Designing a minibinder against Devosia ribonuclease VapC

The target is ribonuclease VapC from Devosia, possibly a single domain of it. The site is mostly helical, with neighboring loops and a little strand, and mixes hydrophobic and polar side chains.

Target sequence: MIGVDTNVLVRVFVDEAPEQTSAALHLLSGLSQDNPAFVGTIVLIELAWVLKRSYGFDDNAILAAVDSLLESANIEIEHADMVQAAVSTAHEHGSDLADSLIALSAVAAGASKVVTFDKNAAKRIAGMELLA

Starting binder, 93 residues: MEDEKIKKALKKAVKKFAKYFPEEVKGFDVEEFLEDEDITVEDGVEFGKKMAKESGSKEIANIFFLKFLFYASSDEELGKLAKELLAKYRAEQ

Binder helix 1 meets target N60, L63, A64, D67, E71 and H91. Helix 5 spans a patch that includes target V12, F13, L28, F57 and S68, and helix 6 reaches V12, D15 and L25. All structures and effects here are computed, and none is confirmed by experiment. Mutations are always in the binder, and each variant is compared with the running best, initially the starting design.

What does K16->L/F21->L/E59->R/R90->K do? Prediction: the set is strongly disfavored by the calculation. The original residues supply a salt bridge to target E71, packing around A61 and F57, and a hydrogen bond to the V12 backbone. The variant cannot be placed reliably on the target, and no single mutation can be blamed.

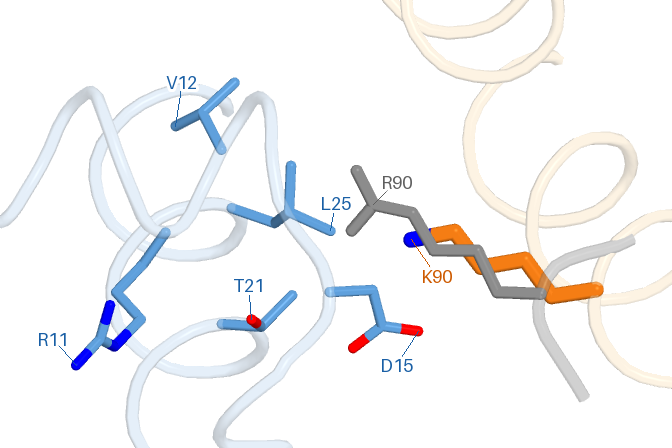
R90->K, overlaid on the earlier design's pose near target V12 and D15, with the old side chain gray, the new one orange and target residues blue. Each close-up shows one of several predicted models, with close polar atoms joined by dashes; the text goes by what most predictions agree on, which may be fewer bonds.

How does Y71->H, in helix 5, fare? Prediction: it is computed to be neutral. Tyrosine rests against target E71, whereas histidine finds no stable partner, and binder F21 loses touch with target N60. The tyrosine contact seems dispensable.

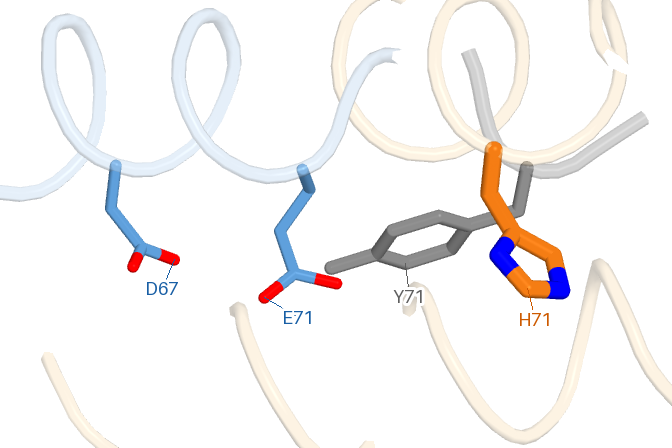
Y71->H with target D67 and E71.

What about L66->E, in the same helix? Prediction: the calculation disfavors it. Leucine lies against target V12 and F13, and with glutamate no dependable binding arrangement emerges. Burying a charge against two hydrophobic side chains is probably costly.

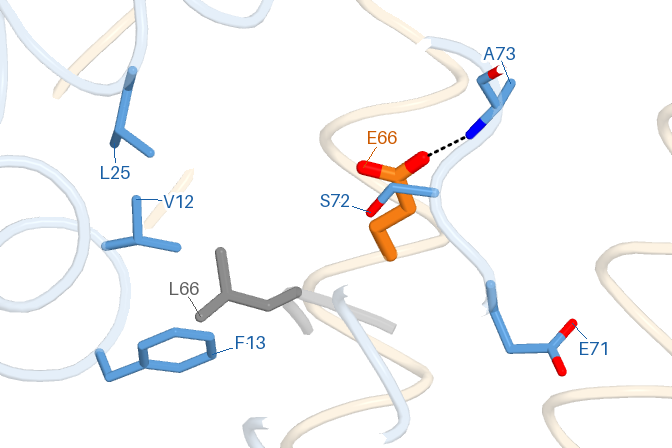
L66->E with target V12 and F13.

What follows from K83->L, in helix 6? Prediction: it is strongly favored by the calculation and becomes the running best. Lysine only grazes target S29, while leucine packs against both S29 and L25, although binder F21 slips off target N60. A nonpolar side chain plausibly covers the target leucine better.

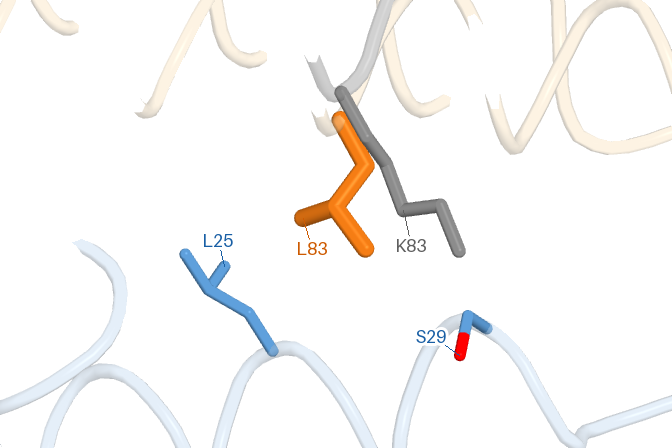
K83->L with target L25 and S29.

How does S73->K, in helix 5, compare? Prediction: it is computed to be highly unfavorable. Serine brushes target N74, whereas lysine packs on S29 and hydrogen-bonds to its backbone. These added contacts do not explain the drop.

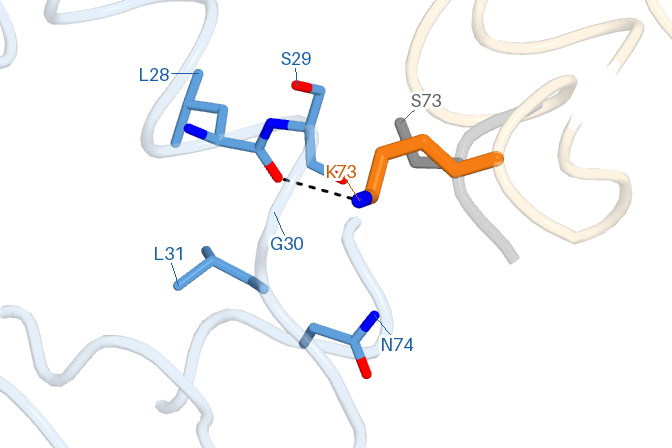
S73->K with target S29 and N74.

What happens with L86->I, in helix 6? Prediction: the calculation finds little difference, and leucine stays. Isoleucine makes only glancing contact with target L25, where leucine packs properly, so the exact fit seems to matter little.

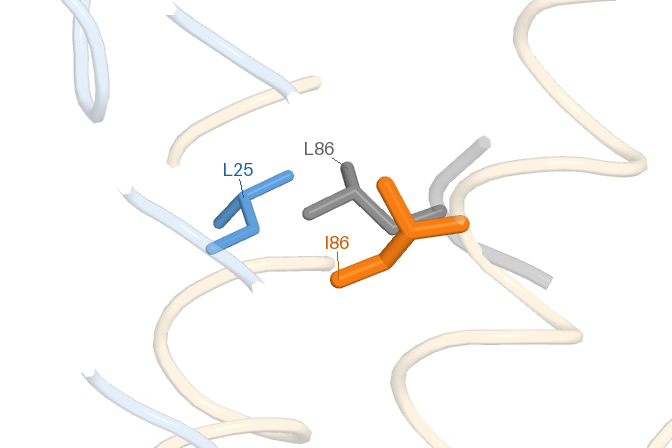
L86->I with target L25.

What is the effect of K67->F, in helix 5? Prediction: it is computed to be favorable and is carried forward. Lysine forms a salt bridge with target D67 and hydrogen bonds to S68 and the A64 backbone. Phenylalanine replaces these with packing on all three residues. Binder K16 also gains packing on target D67, and binder Y20 a hydrogen bond to it. The ring may cover this helix face well while its neighbors satisfy the aspartate.

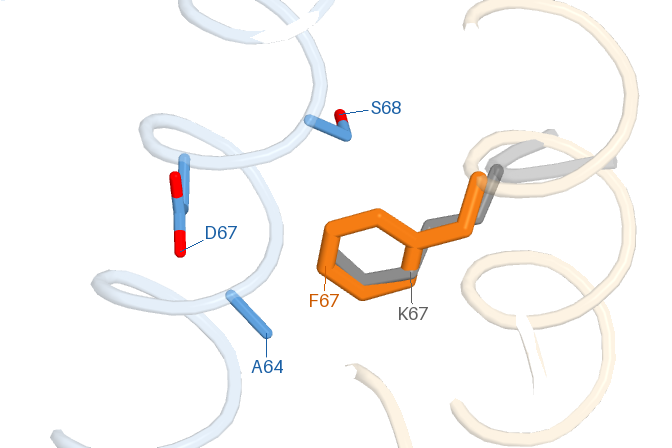
K67->F with target A64, D67 and S68.

And F67->W at that position? Prediction: it is disfavored by the calculation. Tryptophan still packs on target A64 and S68, and now hydrogen-bonds to D67. Binder I63 gains contact with target A65, but binder N62 loses its hydrogen bonds to the target V12 and F13 backbone. The larger ring may shift helix 5.

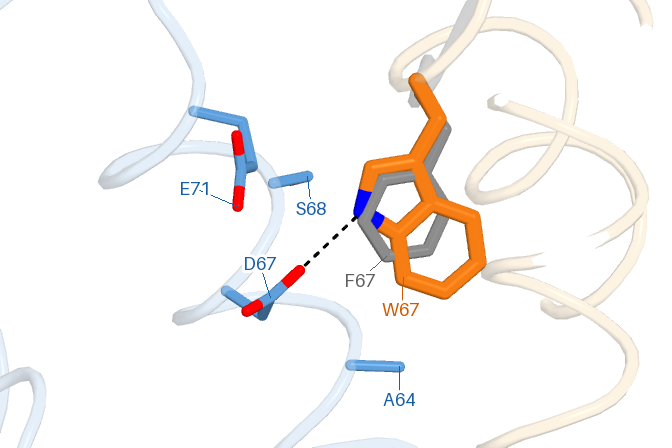
F67->W with target A64, D67 and S68.

What does K19->L/F21->M/Y71->E/S74->T bring? Prediction: the combination is computed to be very unfavorable. Binder residue 19 loses its backbone hydrogen bond to target H91, residue 21 loses target A64, and residue 74 remains peripheral. The new glutamate sits near target E71, where repulsion is likely. Binder N62 loses its bonds to the target backbone, and F67 its packing on target D67. The mutations' individual costs cannot be separated.

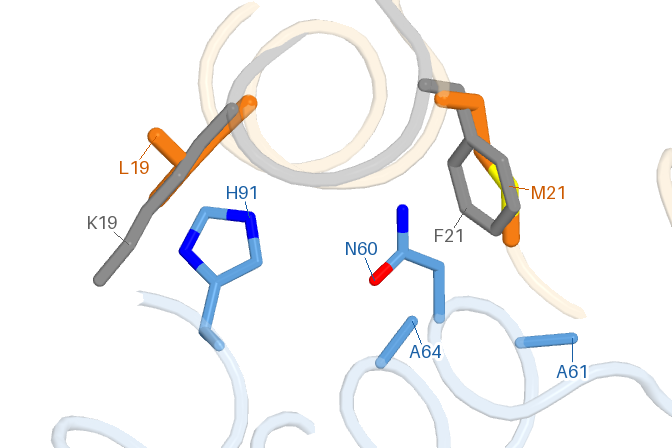
F21->M/K19->L with target A61, A64 and H91.

How does Y20->F, in helix 1, turn out? Prediction: the calculation disfavors it. Phenylalanine keeps the packing on target L63, A64, D67 and H91 and adds V87, but lacks the hydroxyl that bonds to D67. That bond appears to be worth more than the extra packing.

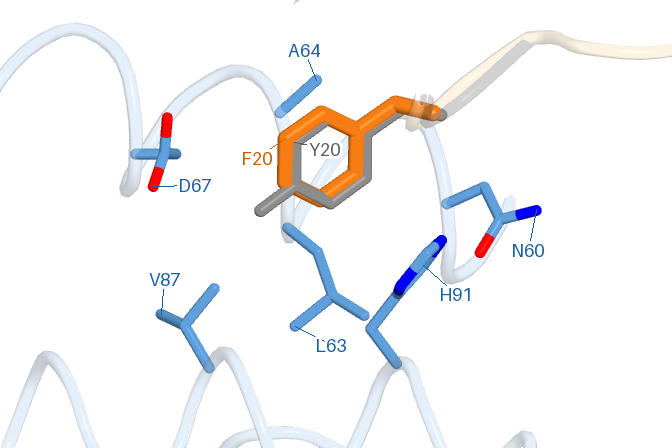
Y20->F with target L63, D67, V87 and H91.

What comes of Y71->S? Prediction: it is favored by the calculation and joins the running best. Serine hardly reaches target E71, on which tyrosine packs. However, binder F67 and F70 now pack on E71, and binder K12 re-forms the salt bridge it has in the starting design. A small side chain may give these neighbors room that neither tyrosine nor histidine leaves.

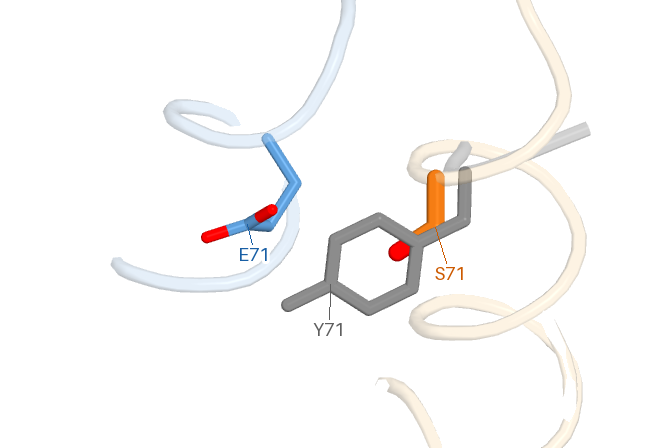
Y71->S with target E71.

Where does E59->N, in helix 5, lead? Prediction: it is computed to be about even and is not adopted. Both residues lie against target F57, suggesting that this contact needs no negative charge.

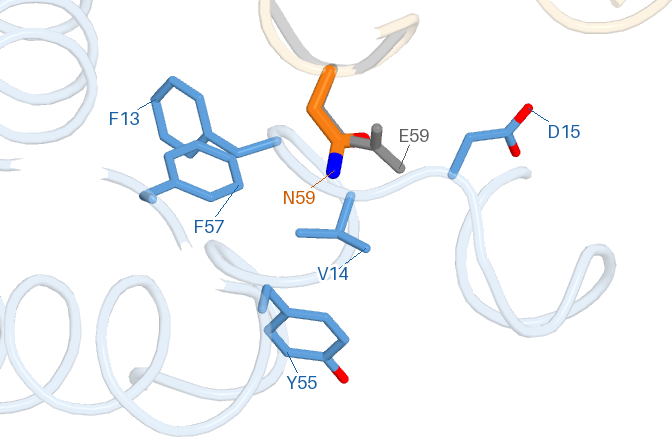
E59->N with target F57.

What does K16->R do in helix 1? Prediction: it is computed to be unfavorable. Arginine, like lysine, forms salt bridges with target D67 and E71 and packs on E71, so the contacts offer no explanation.

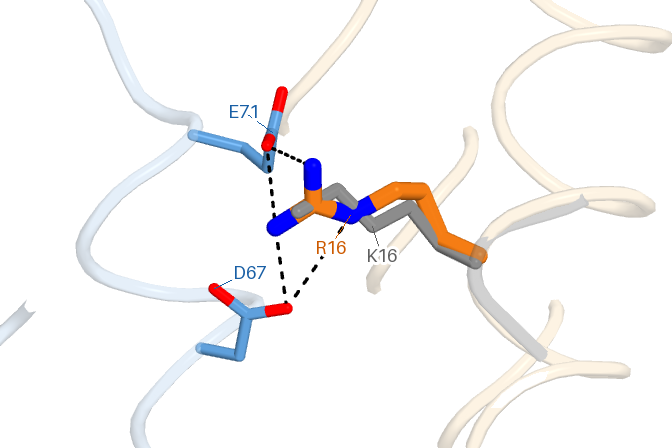
K16->R with target D67 and E71.

How does R90->K fare alone, in helix 6? Prediction: the calculation is essentially indifferent, and arginine stays. Lysine keeps the packing on target D15 and trades a hydrogen bond to the V12 backbone for a salt bridge with D15. Binder N62 also loses its bond to the target F13 backbone. The gains and losses may cancel.

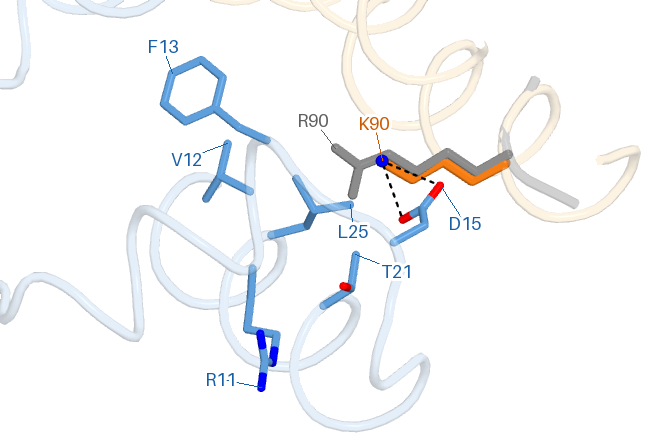
R90->K with target V12, F13 and D15.

What about A9->V/E35->K/E59->N/G79->K? Prediction: the set is favored by the calculation, and all four enter the running best. Binder positions 9 and 35 make no lasting target contact before or after, and position 59 stays against target F57. In helix 6, where glycine has no steady partner, lysine packs on target S29 and hydrogen-bonds to the S29 and L31 backbone. Binder L83 meanwhile loses target L25. Lysine's reach to backbone carbonyls is a plausible source of the gain, but no variant tests it alone.

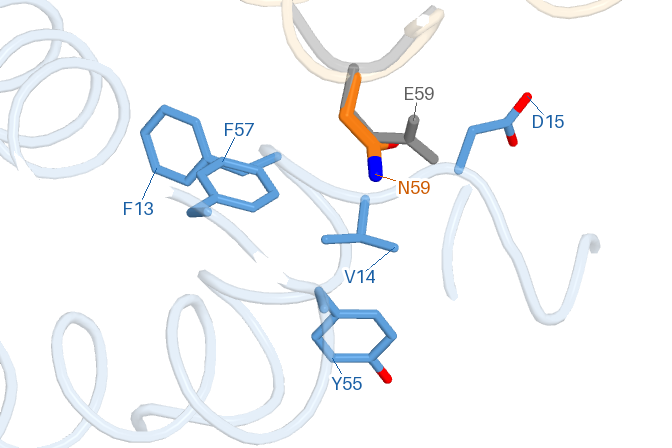
E59->N with target F57 and D15.

What results from K12->E/F67->P/K79->R/R90->L? Prediction: it is heavily disfavored by the calculation. Binder residue 12 loses its salt bridge to target E71. Proline, which tends to disrupt helices, keeps only target S68 from phenylalanine's patch. Residue 79 loses its bond to target L31, and residue 90 gives up its bonds to the target R11 and V12 backbone, merely skimming D15. Binder F70 and S73 lose contacts too. Any of the four mutations could contribute.

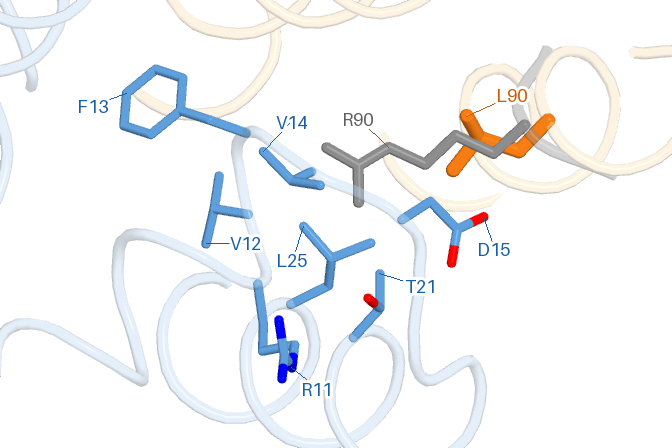
R90->L with target R11, V12, D15 and T21.

How does I63->F, in helix 5, compare? Prediction: it is computed to be roughly neutral, so isoleucine remains. The ring adds target F13, F57 and A65 to the existing A61 and A64 contacts, and binder K16 and F70 gain some packing. However, binder L66 leaves target V12, and binder F67 and F70 leave E71. The extra bulk seems to redistribute packing without improving it.

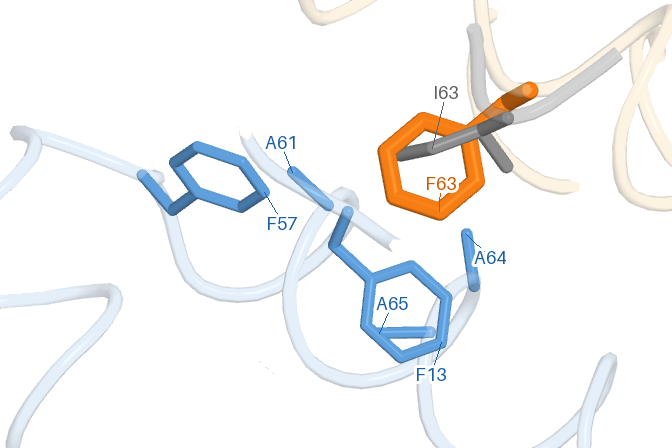
I63->F with target F13, F57, A61, A64 and A65.

What is the effect of Y20->Q? Prediction: it is computed to be strongly unfavorable. Glutamine preserves the hydrogen bonds to target N60 and D67 but packs only on A64. Although binder K16 gains packing on target E71, binder K19 loses target H91 and F67 loses E71. Together with the phenylalanine result, this suggests that position 20 needs both the ring and the hydroxyl.

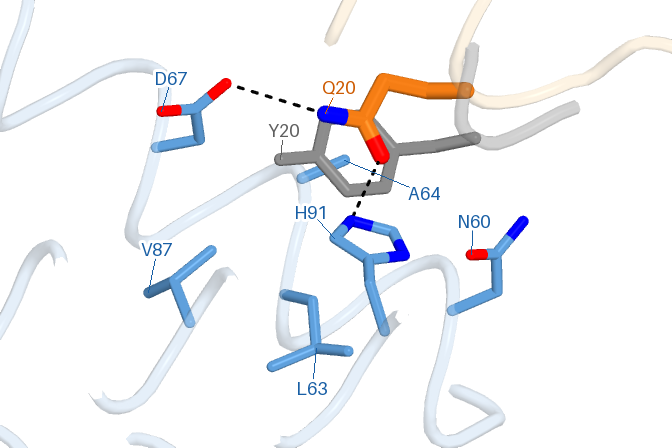
Y20->Q with target L63, A64, D67 and H91.

The best design overall carries A9->V/E35->K/E59->N/K67->F/Y71->S/G79->K/K83->L. The calculation strongly favors it over the start and models its interface with confidence.

Final binder: MEDEKIKKVLKKAVKKFAKYFPEEVKGFDVEEFLKDEDITVEDGVEFGKKMAKESGSKNIANIFFLFFLFSASSDEELKKLALELLAKYRAEQ

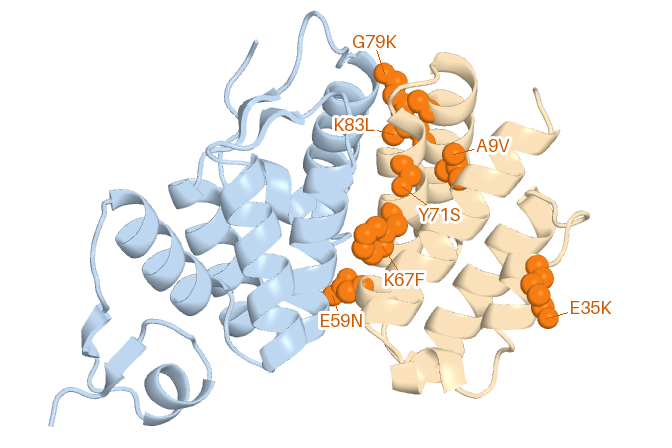
The whole final complex, with the target pale blue, the binder pale orange and side chains that differ from the start shown as orange spheres.

For this target, the predictions favor hydrophobic packing bordered by polar contacts. On the target helix bearing A64, D67 and S68, they favor tyrosine at binder position 20 and phenylalanine at 67. Binder lysines 12 and 16 pair with target E71, the latter also with D67, and a small serine is preferred at binder 71. Leucine suits binder 66, against target V12 and F13, and binder 83, near target L25 and S29. Binder F70 packs broadly around target L28 and I75, though no substitution tests it. Binder K79 reaches the target backbone, but its benefit is seen only alongside other mutations. Binder positions 59, 63, 86 and 90 tolerate the single replacements tried.

The predictions argue against glutamate at binder 66, lysine at 73, arginine at 16, tryptophan at 67, and losing either the ring or the hydroxyl at 20. Proline at 67 and acidic residues facing target E71 are also suspect, though tested only in combinations. Extra contacts alone do not ensure better predicted binding, so each mutation is best judged together with what its neighbors gain or lose.